Scientist: This site poses a mixed chemical problem: exposed aromatic and aliphatic side chains need covering, while the polar and charged groups among them need partners or water. How can a helical minibinder satisfy both on this DUF1819 family protein from Bacillota?

The target sequence is LEYRNIKPYVLQKSLTTTTLDESFYPIFLSSDLATQKLFMLTAALLHDTLFFDFVYEVVREKMILGSDELTDADLRIFFKNKQEQSEKVASFQDYTLRRLGSCYKTQLYEAGLLESNRANSTRKILKPILDIAFEHWLYDHDLGIMVKTLTGVR

The starting binder is QKKKLQMKVKKELRKLFKELMKEQAELENEIIKVDGKSPDDEEENEKAEKKLAEILKRMQQRFRKFIRILMKLVKKIEKEEKKEKHQ

Predicted complex (target, then binder):
Amino acid sequence: LEYRNIKPYVLQKSLTTTTLDESFYPIFLSSDLATQKLFMLTAALLHDTLFFDFVYEVVREKMILGSDELTDADLRIFFKNKQEQSEKVASFQDYTLRRLGSCYKTQLYEAGLLESNRANSTRKILKPILDIAFEHWLYDHDLGIMVKTLTGVR
Amino acid sequence: QKKKLQMKVKKELRKLFKELMKEQAELENEIIKVDGKSPDDEEENEKAEKKLAEILKRMQQRFRKFIRILMKLVKKIEKEEKKEKHQ
């Protein structure tokens, strides 16, 4: 969900222009499935700035602190804070935000950052080890913040 | 032939990302559709949850299908590279 005015330009360049595609697709295609899923998660996070903020502010912070559980309370606190920061987020009903949270958990499960997709309140966070070529590609394209976001680094 | 396969890989990757962005937008639109309706309407909420699960499942299936297609194309490129090196 785009709730900020700035769109990510690097992904658009690497996926829609010819100049950066030469470096991207060899790395993507030589990667294992887990890394390919992380590329796809990166695209979603660059497109959906509210989802990006959730992973950066909540999931990354838990990885930094060594906490391995994501709870429904974590989502409720996150959305409460965002309602205070953004009129667009505040304009949605709490039930709508709970649905967004459910979708975030499912997408993180499919990407391999959450161990379970069960309807319980607690999900175990899985800290990925980034492929070196993927990590370098991210840094080379000014996406070092994505390395921090995905791996829980300060 | 190698060049043609590389262009086809590039084209399929662009298509994959374009289709996934389209499905992400569909997911967002489905969530927004019920915003402004009563949160106590259990039938409508259950219907919305089923639709969201459907969209997410379809995104997963599309991703797996495109990965299979891309891996087949990569195999063809590797075969062409081996052929060129031995000629």

Colleague: It starts with two helices against the target, joined by a loop that also makes contact. Every structure, gain, loss and neutral effect we discuss is a computational estimate, with nothing measured.

Scientist: What does Q24R do to the starting binder?

Colleague: It is predicted to impair binding severely. The binder's Gln24, in the first helix, rests against target His47. A longer, charged arginine may fit poorly there, but the variant has no reliable pose to confirm that.

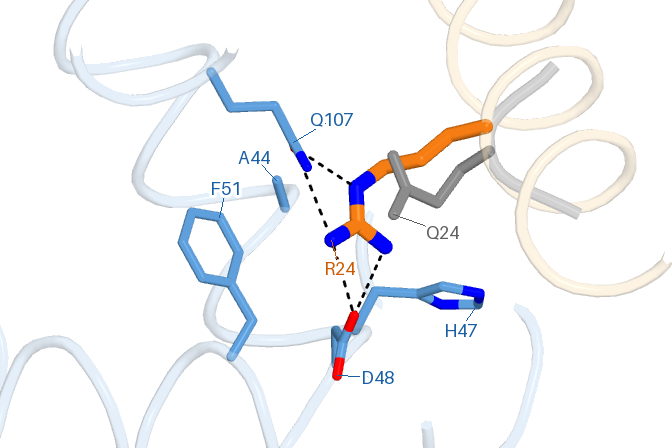
Q24R near target His47 and Asp48, with the old side chain gray, the new one orange and target residues blue. Only one of the repeated predictions is pictured each time, with dashes for its possible hydrogen bonds; the text counts only contacts that most of the models share.

Scientist: And L27Q with D35S?

Colleague: Expect a weaker binder. Binder Leu27 touches target Cys103, while Asp35 in the binder's loop hydrogen-bonds to target Thr96 and the Gln93 backbone. Glutamine is more polar than leucine and serine has less reach than aspartate, so either could cost something. The new pose is too uncertain to tell.

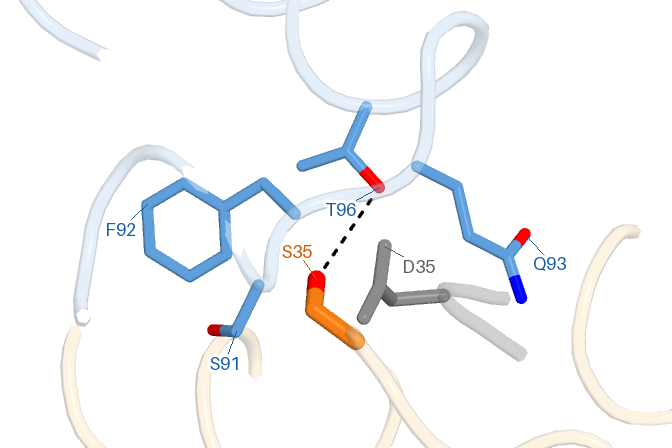
D35S beside target Phe92, Gln93 and Thr96.

Scientist: How about Q6N and E49I?

Colleague: The pair is predicted to impair binding sharply. Binder Gln6 has no steady contact, whereas Glu49, in the second helix, forms a salt bridge with target Arg99. Isoleucine cannot make that bridge, a plausible cause, though the variant cannot be placed with confidence.

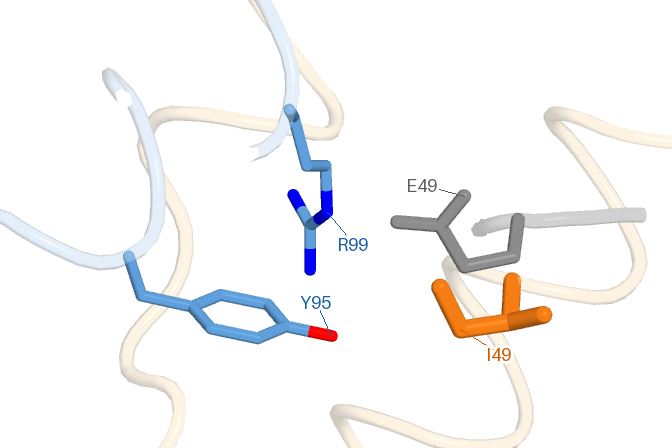
E49I near target Tyr95 and Arg99, with the variant laid onto the earlier pose.

Scientist: What about R14F with Q60S?

Colleague: This is expected to be a weaker binder. Binder Arg14 only grazes target Thr16 and Thr17, and Gln60 hydrogen-bonds to target Glu110. Serine may be too short for that bond, but no dependable pose emerges. The starting design remains the current lead.

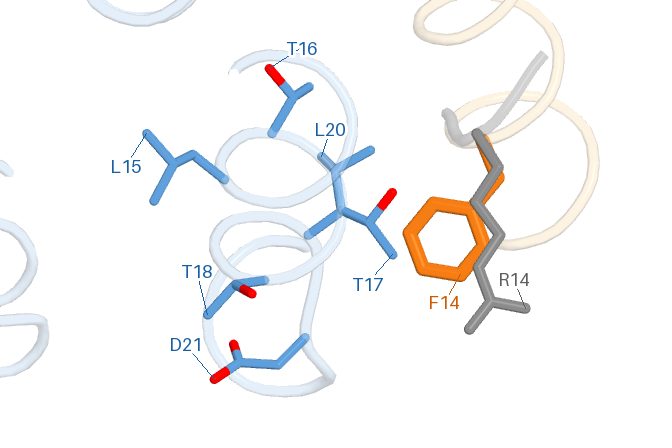
R14F near target Thr16, Thr17 and Leu20.

Scientist: The next step combines L20Y and I67L.

Colleague: Together they are predicted to improve binding, and they become part of the current lead. Binder Tyr20 lies against target Met40, as leucine did. Leu67, in the second helix, keeps target Phe28 but lets go of Gln36. The larger ring may cover the surface better, yet the contacts show no clear gain, and neither substitution can take the credit alone.

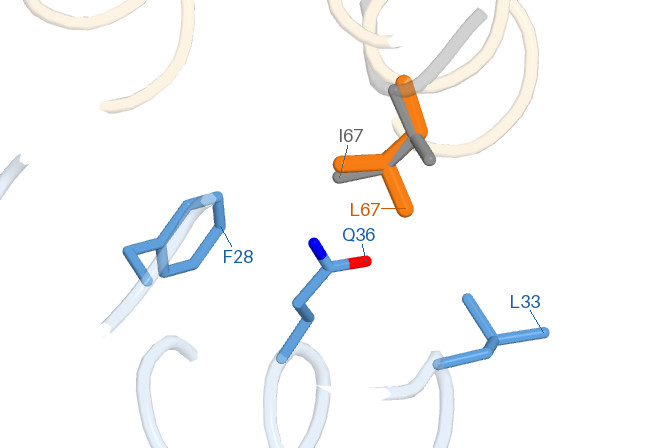
I67L beside target Phe28, Leu33 and Gln36.

Scientist: What happens on adding M21S and E78K?

Colleague: The result is expected to be a stronger binder, so both carry forward. Binder Ser21 keeps methionine's contact with target His47 but drops Ala43. Lys78 brushes target Leu29 and Ser31, where glutamate had no steady partner. The pose shifts, with new hydrogen bonds from binder Tyr20 to target Gln107, Gln24 to target Asp48, and Glu28 to the target's Glu2 backbone. That repositioning may explain the gain, whichever substitution drives it.

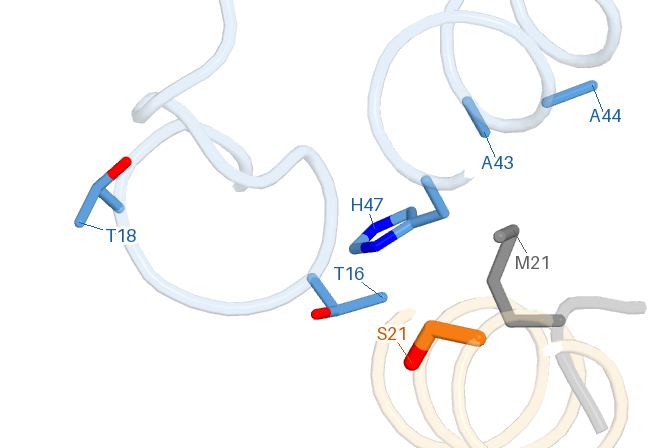
M21S near target Ala43, Ala44 and His47.

Scientist: And K10W with R14V?

Colleague: They are predicted to impair binding. Binder Lys10 has a salt bridge to target Glu22 and leans on Tyr25; tryptophan abandons both for target Leu20. It hydrogen-bonds to that leucine's backbone, as Arg14 did, while Val14 only touches the residue. Binder Tyr20 also loses its bond to target Gln107, so the cost may be spread across the interface.

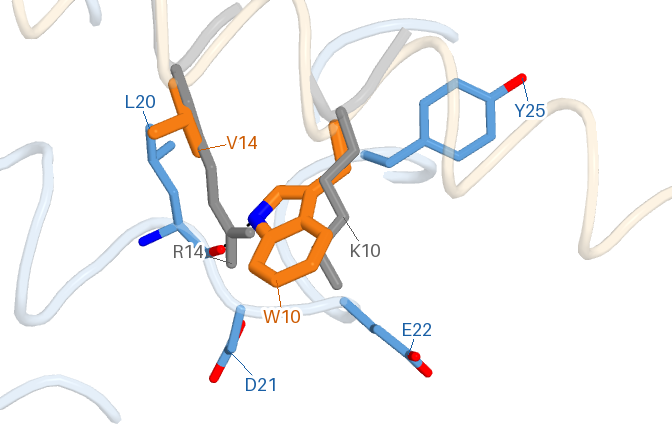
K10W and R14V near target Leu20, Glu22 and Tyr25.

Scientist: What does F66A do alone?

Colleague: It is expected to give a weaker binder. Phe66, in the binder's second helix, covers target Met40, which alanine scarcely reaches. Binder Phe17 and Tyr20 lose that methionine too, suggesting that the ring supports an aromatic cluster around its flexible, nonpolar side chain.

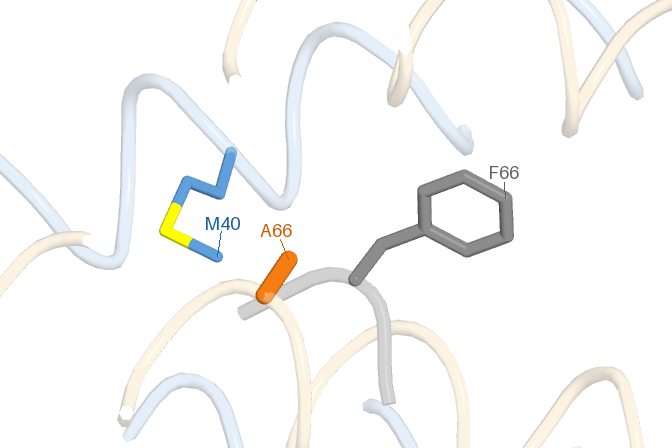
F66A beside target Met40.

Scientist: How do K10R and Q24S fare?

Colleague: They are predicted to impair binding greatly. Binder Arg10 preserves the salt bridge to target Glu22 and the contact with Tyr25. Ser24, however, loses glutamine's hydrogen bond to target Asp48 and merely skims Leu1. With the earlier arginine result, this suggests that position 24 needs glutamine's particular size and polarity, although this step does not isolate it.

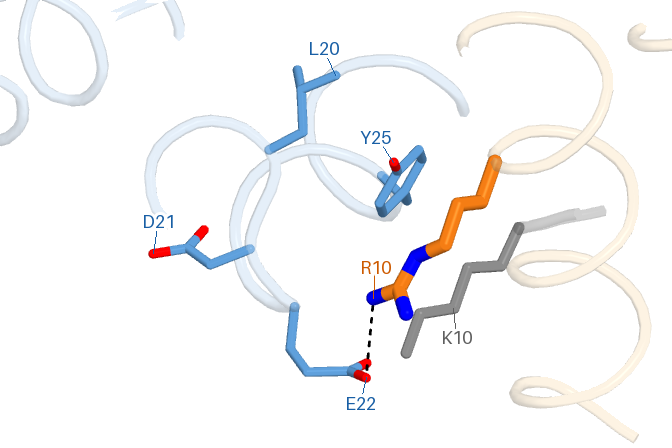
K10R beside target Glu22 and Tyr25.

Scientist: And R14V with E28L?

Colleague: Expect a much weaker binder. Binder Val14 loses arginine's hydrogen bond and makes only faint contact around target Leu20. Binder Leu28 still touches target Leu1 but cannot hydrogen-bond to the backbone of Leu1 and Glu2. Those bonds may be worth more than relieving glutamate's repulsion from target Glu2 and Asp48. The binder's Gln24 also loses Asp48.

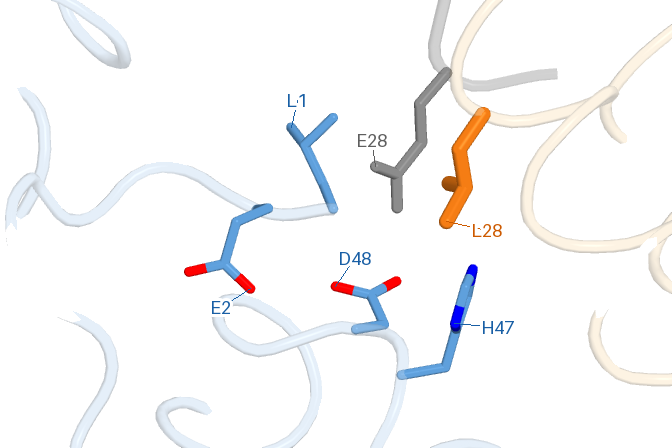
E28L near target Leu1, Glu2 and Asp48.

Scientist: What about F17L and L52V?

Colleague: This step is predicted to impair binding heavily. Binder Phe17, in the first helix, spans target Leu15, Phe24, Met40 and Ala43. Leucine keeps only Met40 of those and picks up target Leu20. In the second helix, Val52 trades leucine's contact with target Tyr95 for Thr96. Both side chains shrink, so poorer filling is a likely explanation.

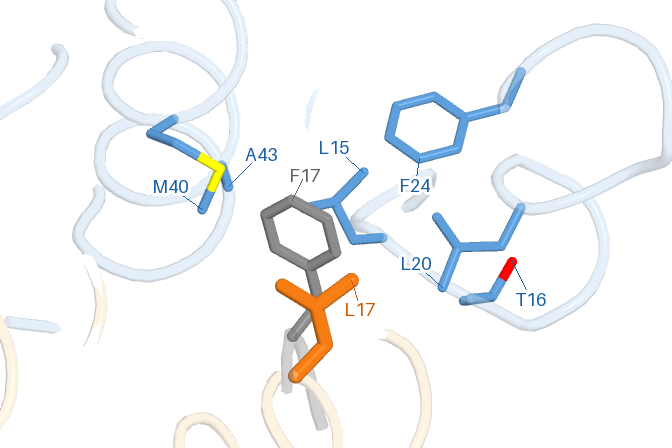
F17L among target Leu15, Leu20, Phe24, Met40 and Ala43.

Scientist: What does R14F do by itself?

Colleague: It is expected to make a weaker binder. The ring settles against target Thr16 and Leu20 but cannot replace arginine's hydrogen bond to the Leu20 backbone. Binder Tyr20 loses target Gln107 and Phe66 loses target Met40, so accommodating the ring may disturb the wider fit.

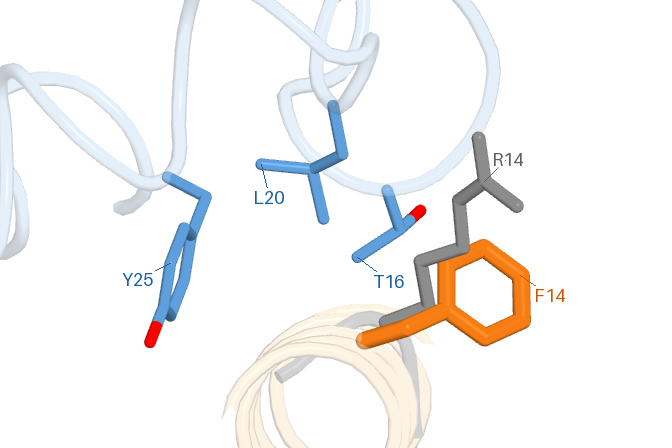
R14F beside target Thr16, Leu20 and Tyr25.

Scientist: And I31L with F63K?

Colleague: A large impairment of binding is predicted. Binder Phe63, in the second helix, nestles among target Met40, Leu41, Ala44, Gln107, Glu110 and Ala111, whereas lysine hardly reaches Gln107 and leaves the rest. Binder Leu31 gives up isoleucine's contact with target Phe92. Replacing a surrounded ring with a charge looks the costlier change, but that is an inference.

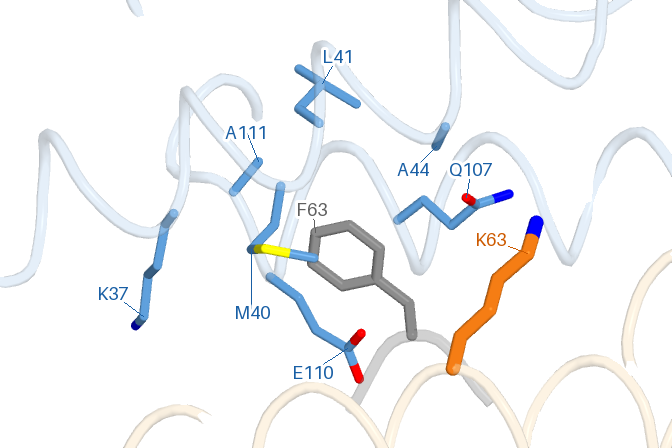
F63K near target Met40, Leu41, Gln107 and Glu110.

Scientist: What about R14I?

Colleague: It is predicted to improve binding, and it joins the current lead. Binder Ile14 gives up the backbone hydrogen bond but fits against target Thr16, Thr17 and Leu20, while binder Gln60 gains target Ser102. Shape seems to matter beyond hydrophobicity: phenylalanine may be too bulky, and valine, tried only alongside other substitutions, may be too short.

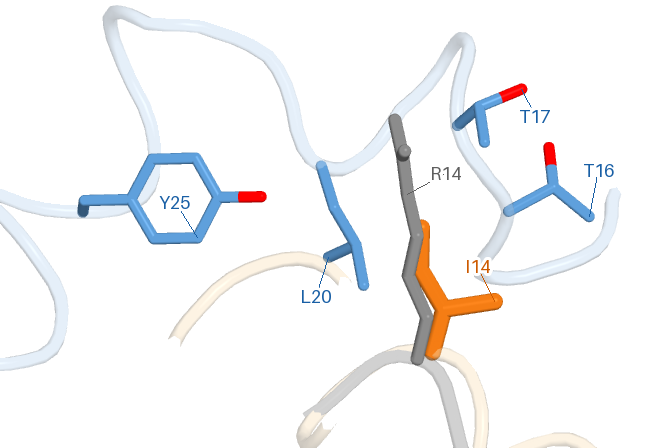
R14I beside target Thr16, Thr17 and Leu20.

Scientist: How about K10E and S21K?

Colleague: Binding is predicted to stay about the same, and the current lead stands. In that design, binder Lys10 touches target Tyr25 with no salt bridge, and glutamate does likewise. Binder Lys21 contacts target His47 just as serine does. Both positions seem tolerant, though opposing effects could cancel.

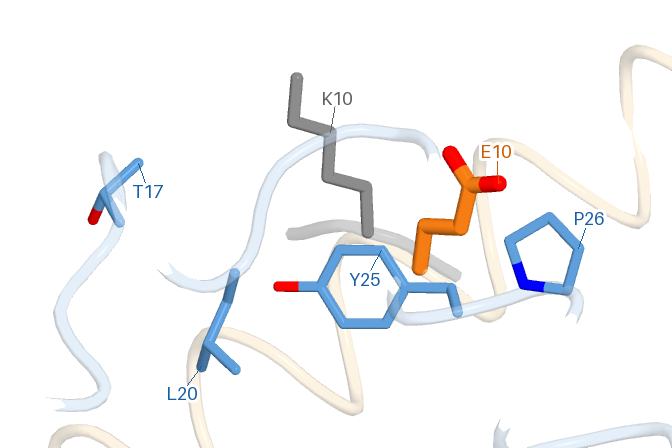
K10E near target Tyr25 and Pro26.

Scientist: And L52M with V74I?

Colleague: This is expected to be a weaker binder. Binder Met52 adds target Thr96 to Tyr95, and Ile74 adds target Gln36 to Phe28. Yet binder Ile32 loses target Phe92, and Asp35 loses a hydrogen bond to target Gln93. The extra bulk may unsettle the loop's fit.

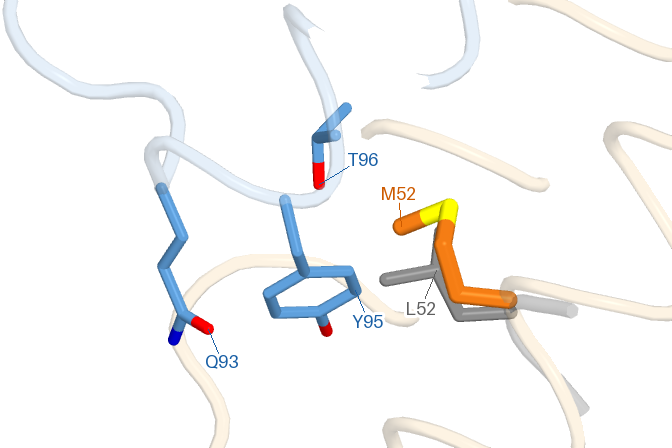
L52M near target Gln93, Tyr95 and Thr96.

Scientist: What do F17L and D35N do?

Colleague: They are predicted to impair binding markedly. Binder Leu17 leaves target Leu15, Met40 and Ala43 for Leu20. Binder Asn35 keeps the hydrogen bond to target Thr96 but loses those to Gln93, perhaps because its amide replaces an accepting oxygen with a donor. Either substitution could be responsible.

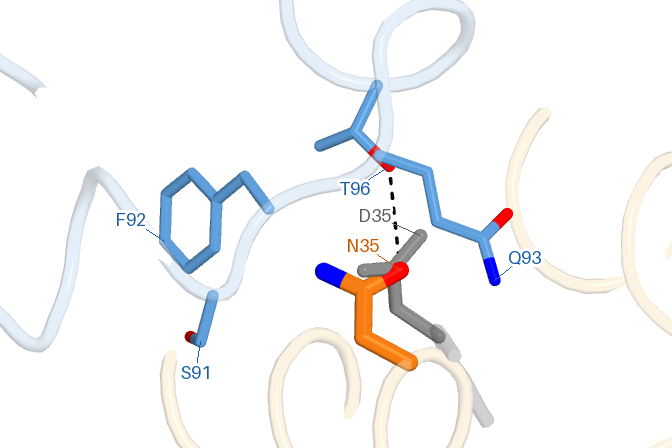
D35N beside target Phe92, Gln93 and Thr96.

Scientist: Which design comes out best overall?

Colleague: The one carrying R14I, L20Y, M21S, I67L and E78K. It is expected to be a far stronger binder than the start, and its interface is predicted with confidence.

Its sequence is QKKKLQMKVKKELIKLFKEYSKEQAELENEIIKVDGKSPDDEEENEKAEKKLAEILKRMQQRFRKFLRILMKLVKKIKKEEKKEKHQ

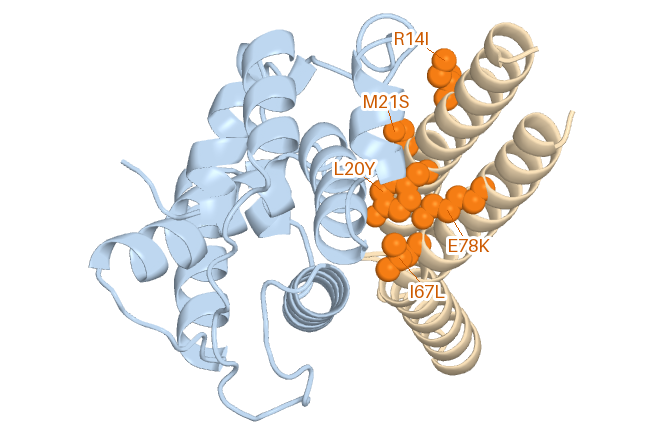
The final complex, with the target pale blue, the binder pale orange and the changed side chains as orange spheres.

Scientist: So what does this target want from a binder?

Colleague: The predictions favor an aromatic core around target Met40, built from binder Phe17, Tyr20, Phe63 and Phe66. They favor isoleucine at binder position 14, against target Thr16, Thr17 and Leu20, and the retained Ile31 and Ile32 against target Phe92.

Around that core, they favor polar side chains with the reach to hydrogen-bond: binder Tyr20 to target Gln107, Gln24 to target Asp48, Glu28 to the backbone at the target's N-terminus, and Asp35 to target Gln93 and Thr96. Binder positions 10 and 21 appear more forgiving.

They argue against shrinking or charging the core rings, placing phenylalanine at 14 or arginine at 24, and adding bulk at 52 and 74 together. Much of this rests on paired substitutions, but the predictions generally favor close-fitting side chains that leave the surrounding hydrogen bonds intact.